The target is a KTSC domain-containing protein from Eubacteriales: MNGKRMCQSYEIIDSRRVGDTEVVLGYSPTEVSPYVTWKCYAYDNFQGYNYGRYFGDEQAARKNMKQRVDELREELPPGHPDWKPRRHRKDPGMER

The starting nanobody, numbered sequentially along its chain: EVQVVESGGGLVQPGGSLRLSCAASGFSFREYGGAIGWYRQAPGNQHERVAIIYDDGGTDYPDSVKGRFTISRDNAKNTGYLQMNSLKSEDTAVYYCATMVDPSPNYPSRYWGQGTQVTVSS

The two are predicted to dock like this:
């Protein structure tokens, strides 16, 4: 049984945990940018929605979600169960 | 204290061009991202979105302006742009810039400017 997870008008429709960070996908049919990805962190029990990126369609948002997840996995120490070696270059300026 | 200010409106003849600017302050597109949209309202009509640009650079336009209007952004200058070509009398309206941004956690917000008048007449 799952409750509805919301940030303002956005419903969280997917999420992926990597270490102490969670990447979430939000959808709002009433917003001009109907799709968003956020980061959430363990230190506040994942209650803050940070560094939103906004998209017009679900495919674009899911591509961004995967990119954010992959970057987080690459930043873990080798040997962590979620660790993933780097496959290609990323745009490191987007995270700050 | 997020603010958005439009500029670049004016009087132009049919077939002419104008470039509108949307200058934002109180946050940084480069740091926080955010979508930028342009809307217009003629007297007696509701707001119509005429362009939007998303964080991935994707854009969307209604058929009424497609091929004539081009939205762009320069995040280093914290500014969005609307290039309007082949202007028609039907394009006469007040043009508004709006942004969707997260100036703080949990508050995705939309900020509107005051508008800039575009008048297309001979």

All structures and changes in binding here come from computation, not experiment.

In the binder's CDR3, Asn106 hydrogen-bonds with target Gln8 and Tyr49, while Arg110 forms a salt bridge with target Glu31 and rests on Val32. True or false: with N106D and R110G, the nanobody is predicted to bind less well.

Prediction: True, far less well. No reliable complex emerges, perhaps because the pair removes the salt bridge and adds a charge beside the target's backbone. The start remains the working design.

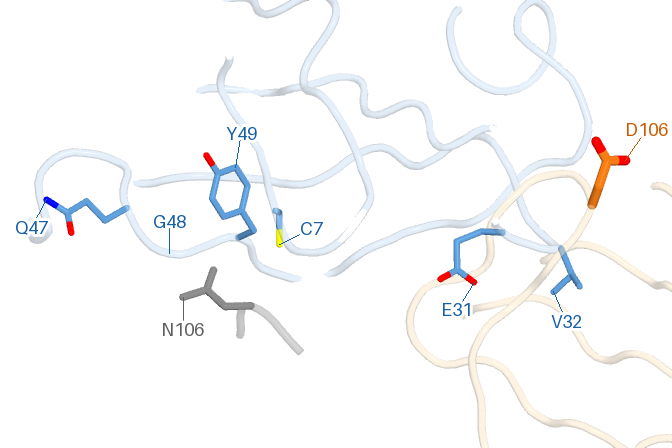
N106D, overlaid on the earlier pose, with the old side chain gray, the new one orange, and target residues including Gln47 and Tyr49 blue. These views use one predicted model apiece and draw its polar contacts as dashes; the text counts only contacts that most of the models share.

Binder Tyr54, in CDR2, hydrogen-bonds to the target's Val32 backbone and lies against its Ser33, Tyr54, Phe55 and Gly56. Binder Met100, in CDR3, touches target Glu31 and Tyr54. Do Y54F and M100Q send predicted binding up, down, or leave it flat?

Prediction: Up. Phe54 loses the hydrogen bond but keeps the packing, and Gln100 hydrogen-bonds to target Tyr10, Glu31 and Ser33. An amide probably suits these polar neighbours better than methionine, though neither swap is tested alone. Both enter the working design.

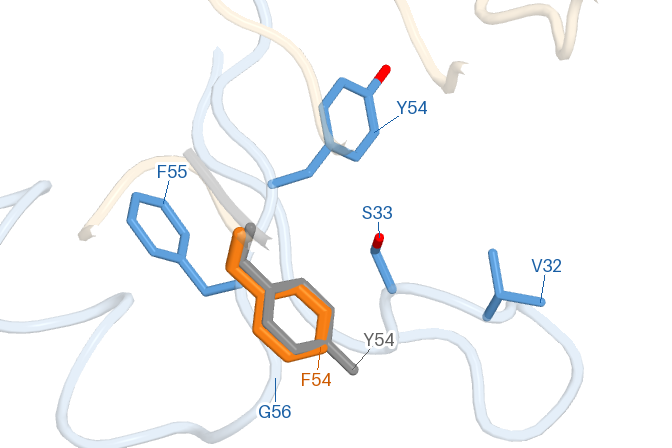
Y54F beside target Val32, Ser33, Tyr54, Phe55 and Gly56.

Binder Glu31, in CDR1, hydrogen-bonds through its backbone to target Arg53. Is E31D a gain, a loss, or neutral for modelled binding?

Prediction: Neutral. Asp31 keeps the charge and the backbone bond, so side-chain length seems to matter little. The working design retains glutamate.

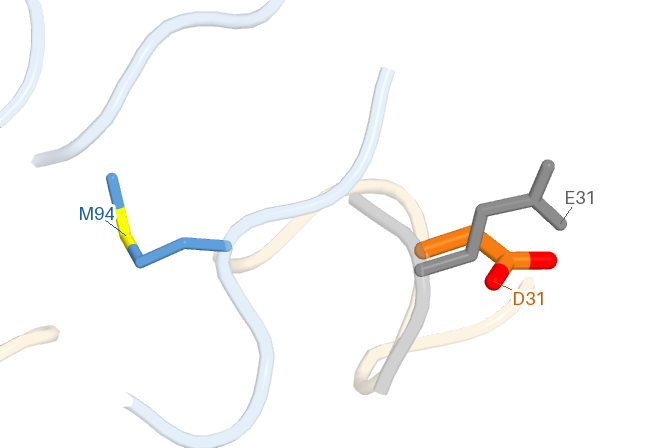
E31D with target Met94.

Binder Gly34, in CDR1, only grazes target Tyr54. How does G34I affect computed affinity?

Prediction: Affinity falls sharply. The variant has no dependable binding position, suggesting that a branched side chain lacks room or distorts the loop. Gly34 stays.

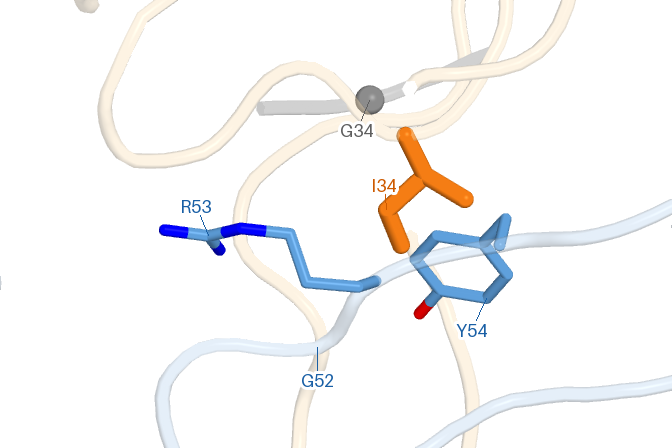
G34I, overlaid on the earlier pose, near target Gly52, Arg53 and Tyr54.

Binder Gln100 hydrogen-bonds to target Tyr10, Glu31 and Ser33, and its CDR3 neighbour Asp102 to target Trp38, Tyr54 and the Gly52 backbone. True or false: Q100L with D102V weakens predicted binding.

Prediction: True, by a wide margin. Both new residues touch target Tyr54, but the hydrogen bonds vanish, as do contacts elsewhere. Hydrocarbon apparently cannot replace this polar network, and the pair is dropped.

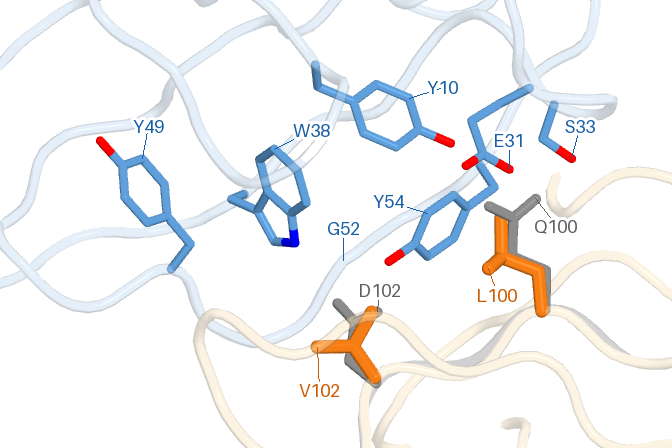
Q100L and D102V among target Tyr10, Glu31, Ser33, Trp38 and Tyr54.

In CDR1, binder Arg30 and Gly33 brush target Met94, and the glycine also skims target Arg53. With R30I and G33F, is expected binding up, down, or flat?

Prediction: Far down. The complex is too uncertain to read. Bulk replacing glycine may disturb the loop, but the faint original contacts explain little. Neither swap is kept.

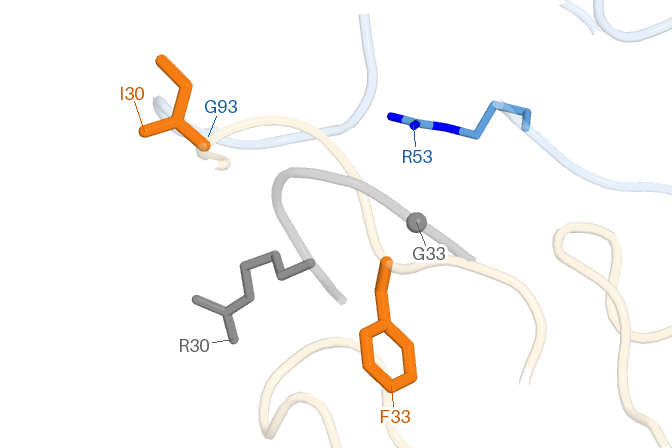
G33F and R30I with target Arg53 and Gly93.

Binder Gly33 lightly touches target Arg53 and Met94, while Pro108, in CDR3, leans on target Gln8. Would you label G33Q with P108L a predicted gain, loss, or neutral?

Prediction: A large loss. No convincing bound arrangement appears. Either larger side chain could crowd the interface, and the working design is unchanged.

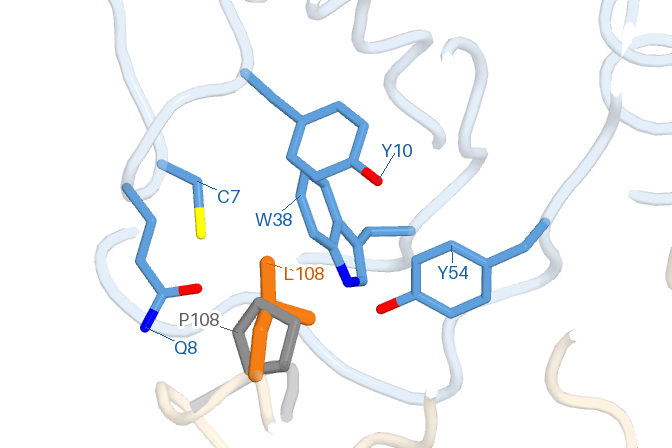
P108L near target Gln8, Tyr10, Trp38 and Tyr54.

Binder Pro108 sits against target Gln8. What does P108V do to modelled affinity?

Prediction: Affinity rises greatly. Val108 nestles against target Gln8, Trp38 and Tyr54, and its backbone hydrogen-bonds to that glutamine. Binder Gln100 also gains contact with target Val32 and a bond to the Ser33 backbone. A compact hydrophobic branch likely fits the aromatic patch well. Val108 joins the working design.

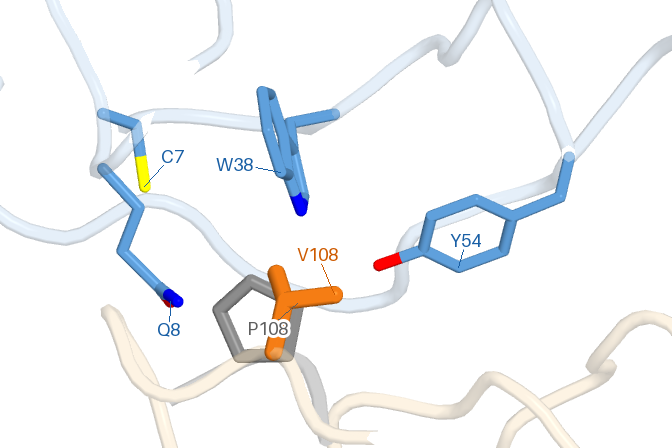
P108V beside target Cys7, Gln8, Trp38 and Tyr54.

Binder Phe54 covers target Ser33 and Tyr54 through Gly56, and binder Val108 meets target Gln8, Trp38 and Tyr54. True or false: F54Y with V108A is expected to bind less well than the working design.

Prediction: True, much less well. The tyrosine regains its bond to target Val32, but Ala108 no longer reaches target Trp38, and binder Gln100 loses its added contacts. Thinner packing may contribute, although the swaps cannot be separated. Both are discarded.

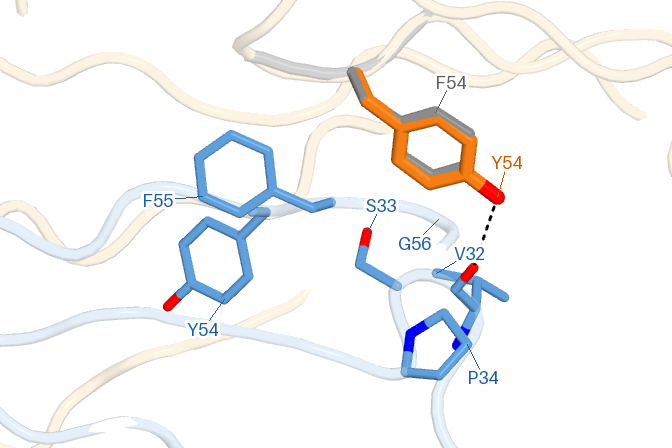
F54Y with target Val32, Ser33, Pro34, Tyr54 and Phe55.

Binder Asn106 hydrogen-bonds to the backbone of target Gln47 and Tyr49. Up, down, or flat: where does N106L take computed binding?

Prediction: Steeply down. Leu106 merely grazes target Tyr49, and binder Pro105 loses touch with target Asn50. The amide probably pins CDR3 to this target loop as leucine cannot, and Asn106 remains.

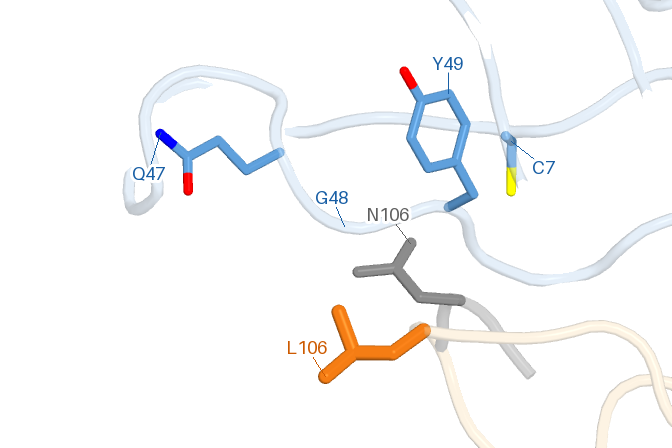
N106L near target Cys7, Gln47, Gly48 and Tyr49.

The binder's Glu31 backbone bonds to target Arg53. Its Asp55, in CDR2, bonds to the target's Tyr54 backbone and touches Arg53 and Phe55, while binder Asp102 bonds to target Trp38, Gly52 and Tyr54. Together, are E31W, D55H and D102H a predicted gain, loss, or neutral?

Prediction: A heavy loss. The nanobody cannot be placed reliably. Bulkier rings may fail to reproduce the aspartates' hydrogen bonds, but no single swap can be blamed. None carries forward.

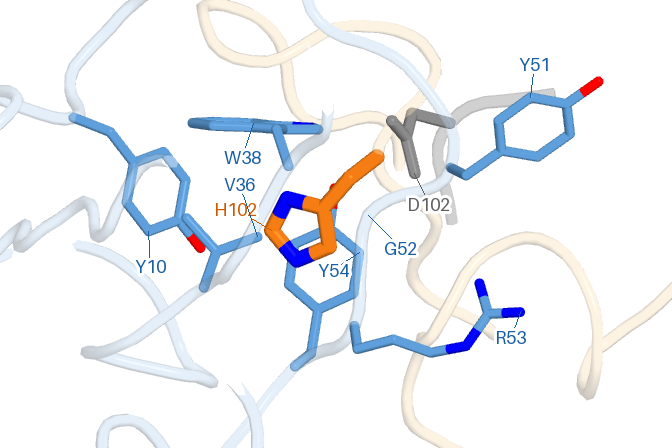
D102H, overlaid on the earlier pose, among target Trp38, Tyr51, Gly52 and Tyr54.

Binder Asp55 holds the target's Tyr54 backbone through both its side chain and its own backbone, and binder Arg110 rests on target Val32. How do D55Q and R110F affect expected affinity?

Prediction: Affinity drops markedly. Phe110 still touches target Val32. Gln55 keeps the backbone pairing but loses the side-chain bond and contact with target Arg53, plausibly because it is too long. The working design stands.

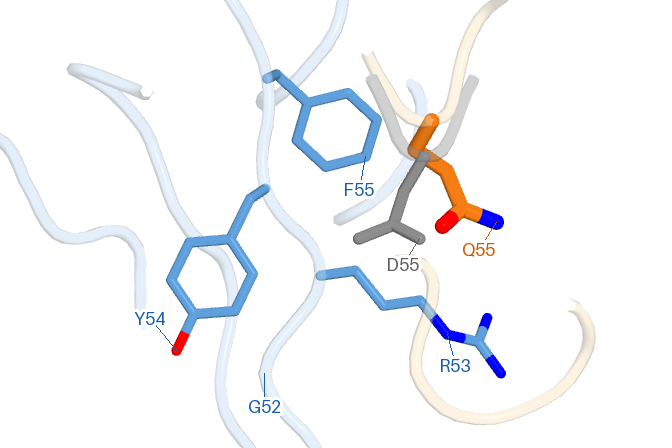
D55Q beside target Gly52, Arg53, Tyr54 and Phe55.

Binder Tyr32, in CDR1, lies against target Tyr51 and bonds through its backbone to target Arg53. In CDR3, Ser104 has no lasting target contact and Arg110 touches target Val32. True or false: Y32R, S104Y and R110V together reduce modelled binding.

Prediction: False, binding improves. Arg32 preserves the tyrosine's contacts, Tyr104 finds no stable partner, and Val110 scarcely reaches target Val32. Binder Asp102 gains a bond to the target's Tyr51 backbone, though it stops packing against target Tyr54, and binder Ile52 leaves target Val32. The new bond may help, but the contacts do not clearly explain the gain. All three swaps enter the working design.

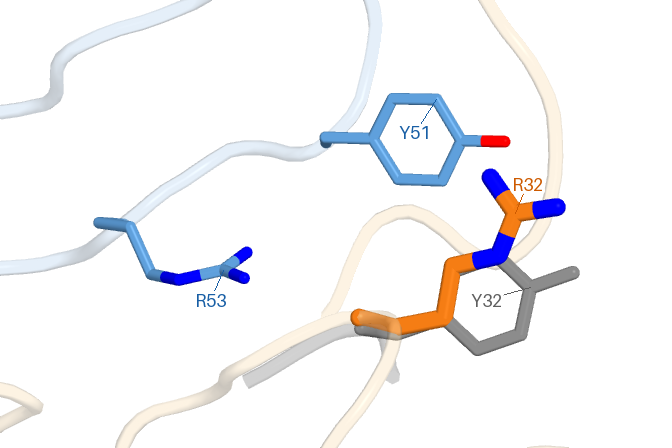
Y32R with target Tyr51 and Arg53.

Binder Gly33 now brushes target Gly52 and Arg53. With G33Y, is predicted binding up, down, or flat?

Prediction: Down. Tyr33 makes no persistent contact, binder Glu31 and Arg32 lose their backbone bonds to target Arg53, and Arg32 parts from target Tyr51. Glycine seemingly lets CDR1 lie close to the target, and it is retained.

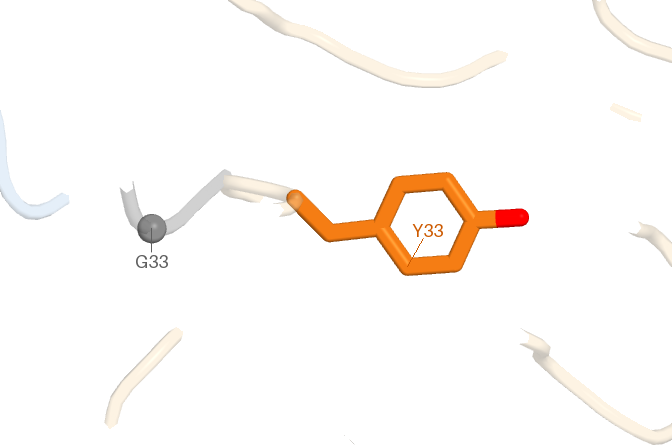
G33Y, with the old binder overlaid on the new pose and no target residue near enough to draw.

Binder Arg32 contacts target Tyr51 and Arg53, Asp102 bonds to target Trp38, Tyr51, Gly52 and Tyr54, and Val108 bonds to target Gln8 beside the aromatic patch. For computed binding, are R32Y, D102E and V108P together a gain, a loss, or neutral?

Prediction: A loss. Tyr32 and Glu102 keep the same partners, while Pro108 packs broadly but lacks the backbone bond to target Gln8. That missing bond is a plausible cause, though the other swaps may contribute. The variant is set aside.

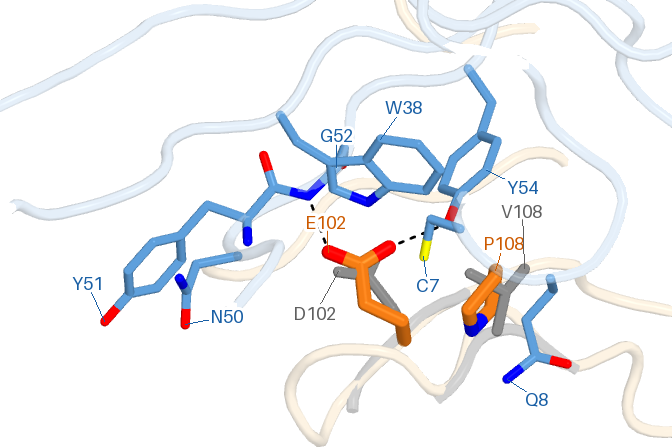
D102E and V108P among target Gln8, Trp38, Tyr51, Gly52 and Tyr54.

Binder Asp55 pairs with the target strand at Tyr54, and neighbouring Asp56 touches target Phe55. What is the effect of D55L and D56L on predicted affinity?

Prediction: Affinity decreases substantially. Leu56 still meets target Phe55, but Leu55 loses the hydrogen bonds and only skims target Arg53, which also loses its bonds to CDR1. Removing the polar anchor probably loosens this whole edge. Neither swap is adopted.

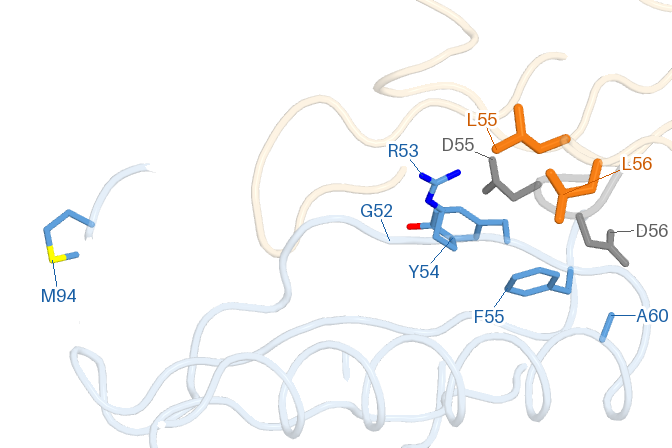
D55L and D56L near target Arg53, Tyr54 and Phe55.

The best design carries Y32R, Y54F, M100Q, S104Y, P108V and R110V. It has a confidently modelled interface and is predicted to bind far better than the start.

Its sequence: EVQVVESGGGLVQPGGSLRLSCAASGFSFRERGGAIGWYRQAPGNQHERVAIIFDDGGTDYPDSVKGRFTISRDNAKNTGYLQMNSLKSEDTAVYYCATQVDPYPNYVSVYWGQGTQVTVSS

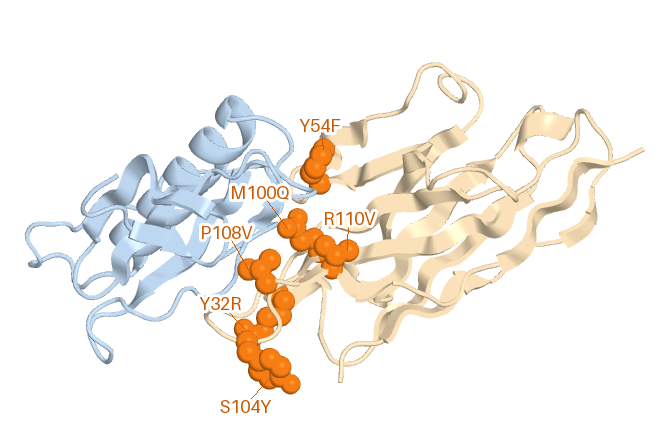
The final complex, with the target pale blue, the binder pale orange and side chains that differ from the start as orange spheres.

Against this target, the predictions favor well-placed polar side chains supported by close hydrophobic packing. In the binder's CDR3, they favor an amide at 100 facing target Tyr10, Glu31 and Ser33, aspartate at 102 facing target Trp38 and Tyr54, and asparagine at 106 along the target's Gln47 to Tyr49 backbone. Valine at 108 is the clearest single gain, combining contact with target aromatics and a backbone bond to target Gln8. In CDR2, they favor Phe54 and Asp55 along the target strand from Arg53 to Phe55, although the evidence for binder positions 54, 55, 100 and 102 comes from combined swaps.

CDR1 holds target Arg53 through its backbone and tolerates some side-chain variation at 31 and 32, and the binder can do without arginine at 110. The predictions argue against adding bulk at binder Gly33 or Gly34, returning to proline at 108, or trading the hydrogen-bonding side chains at 55, 100, 102 and 106 for hydrophobic ones.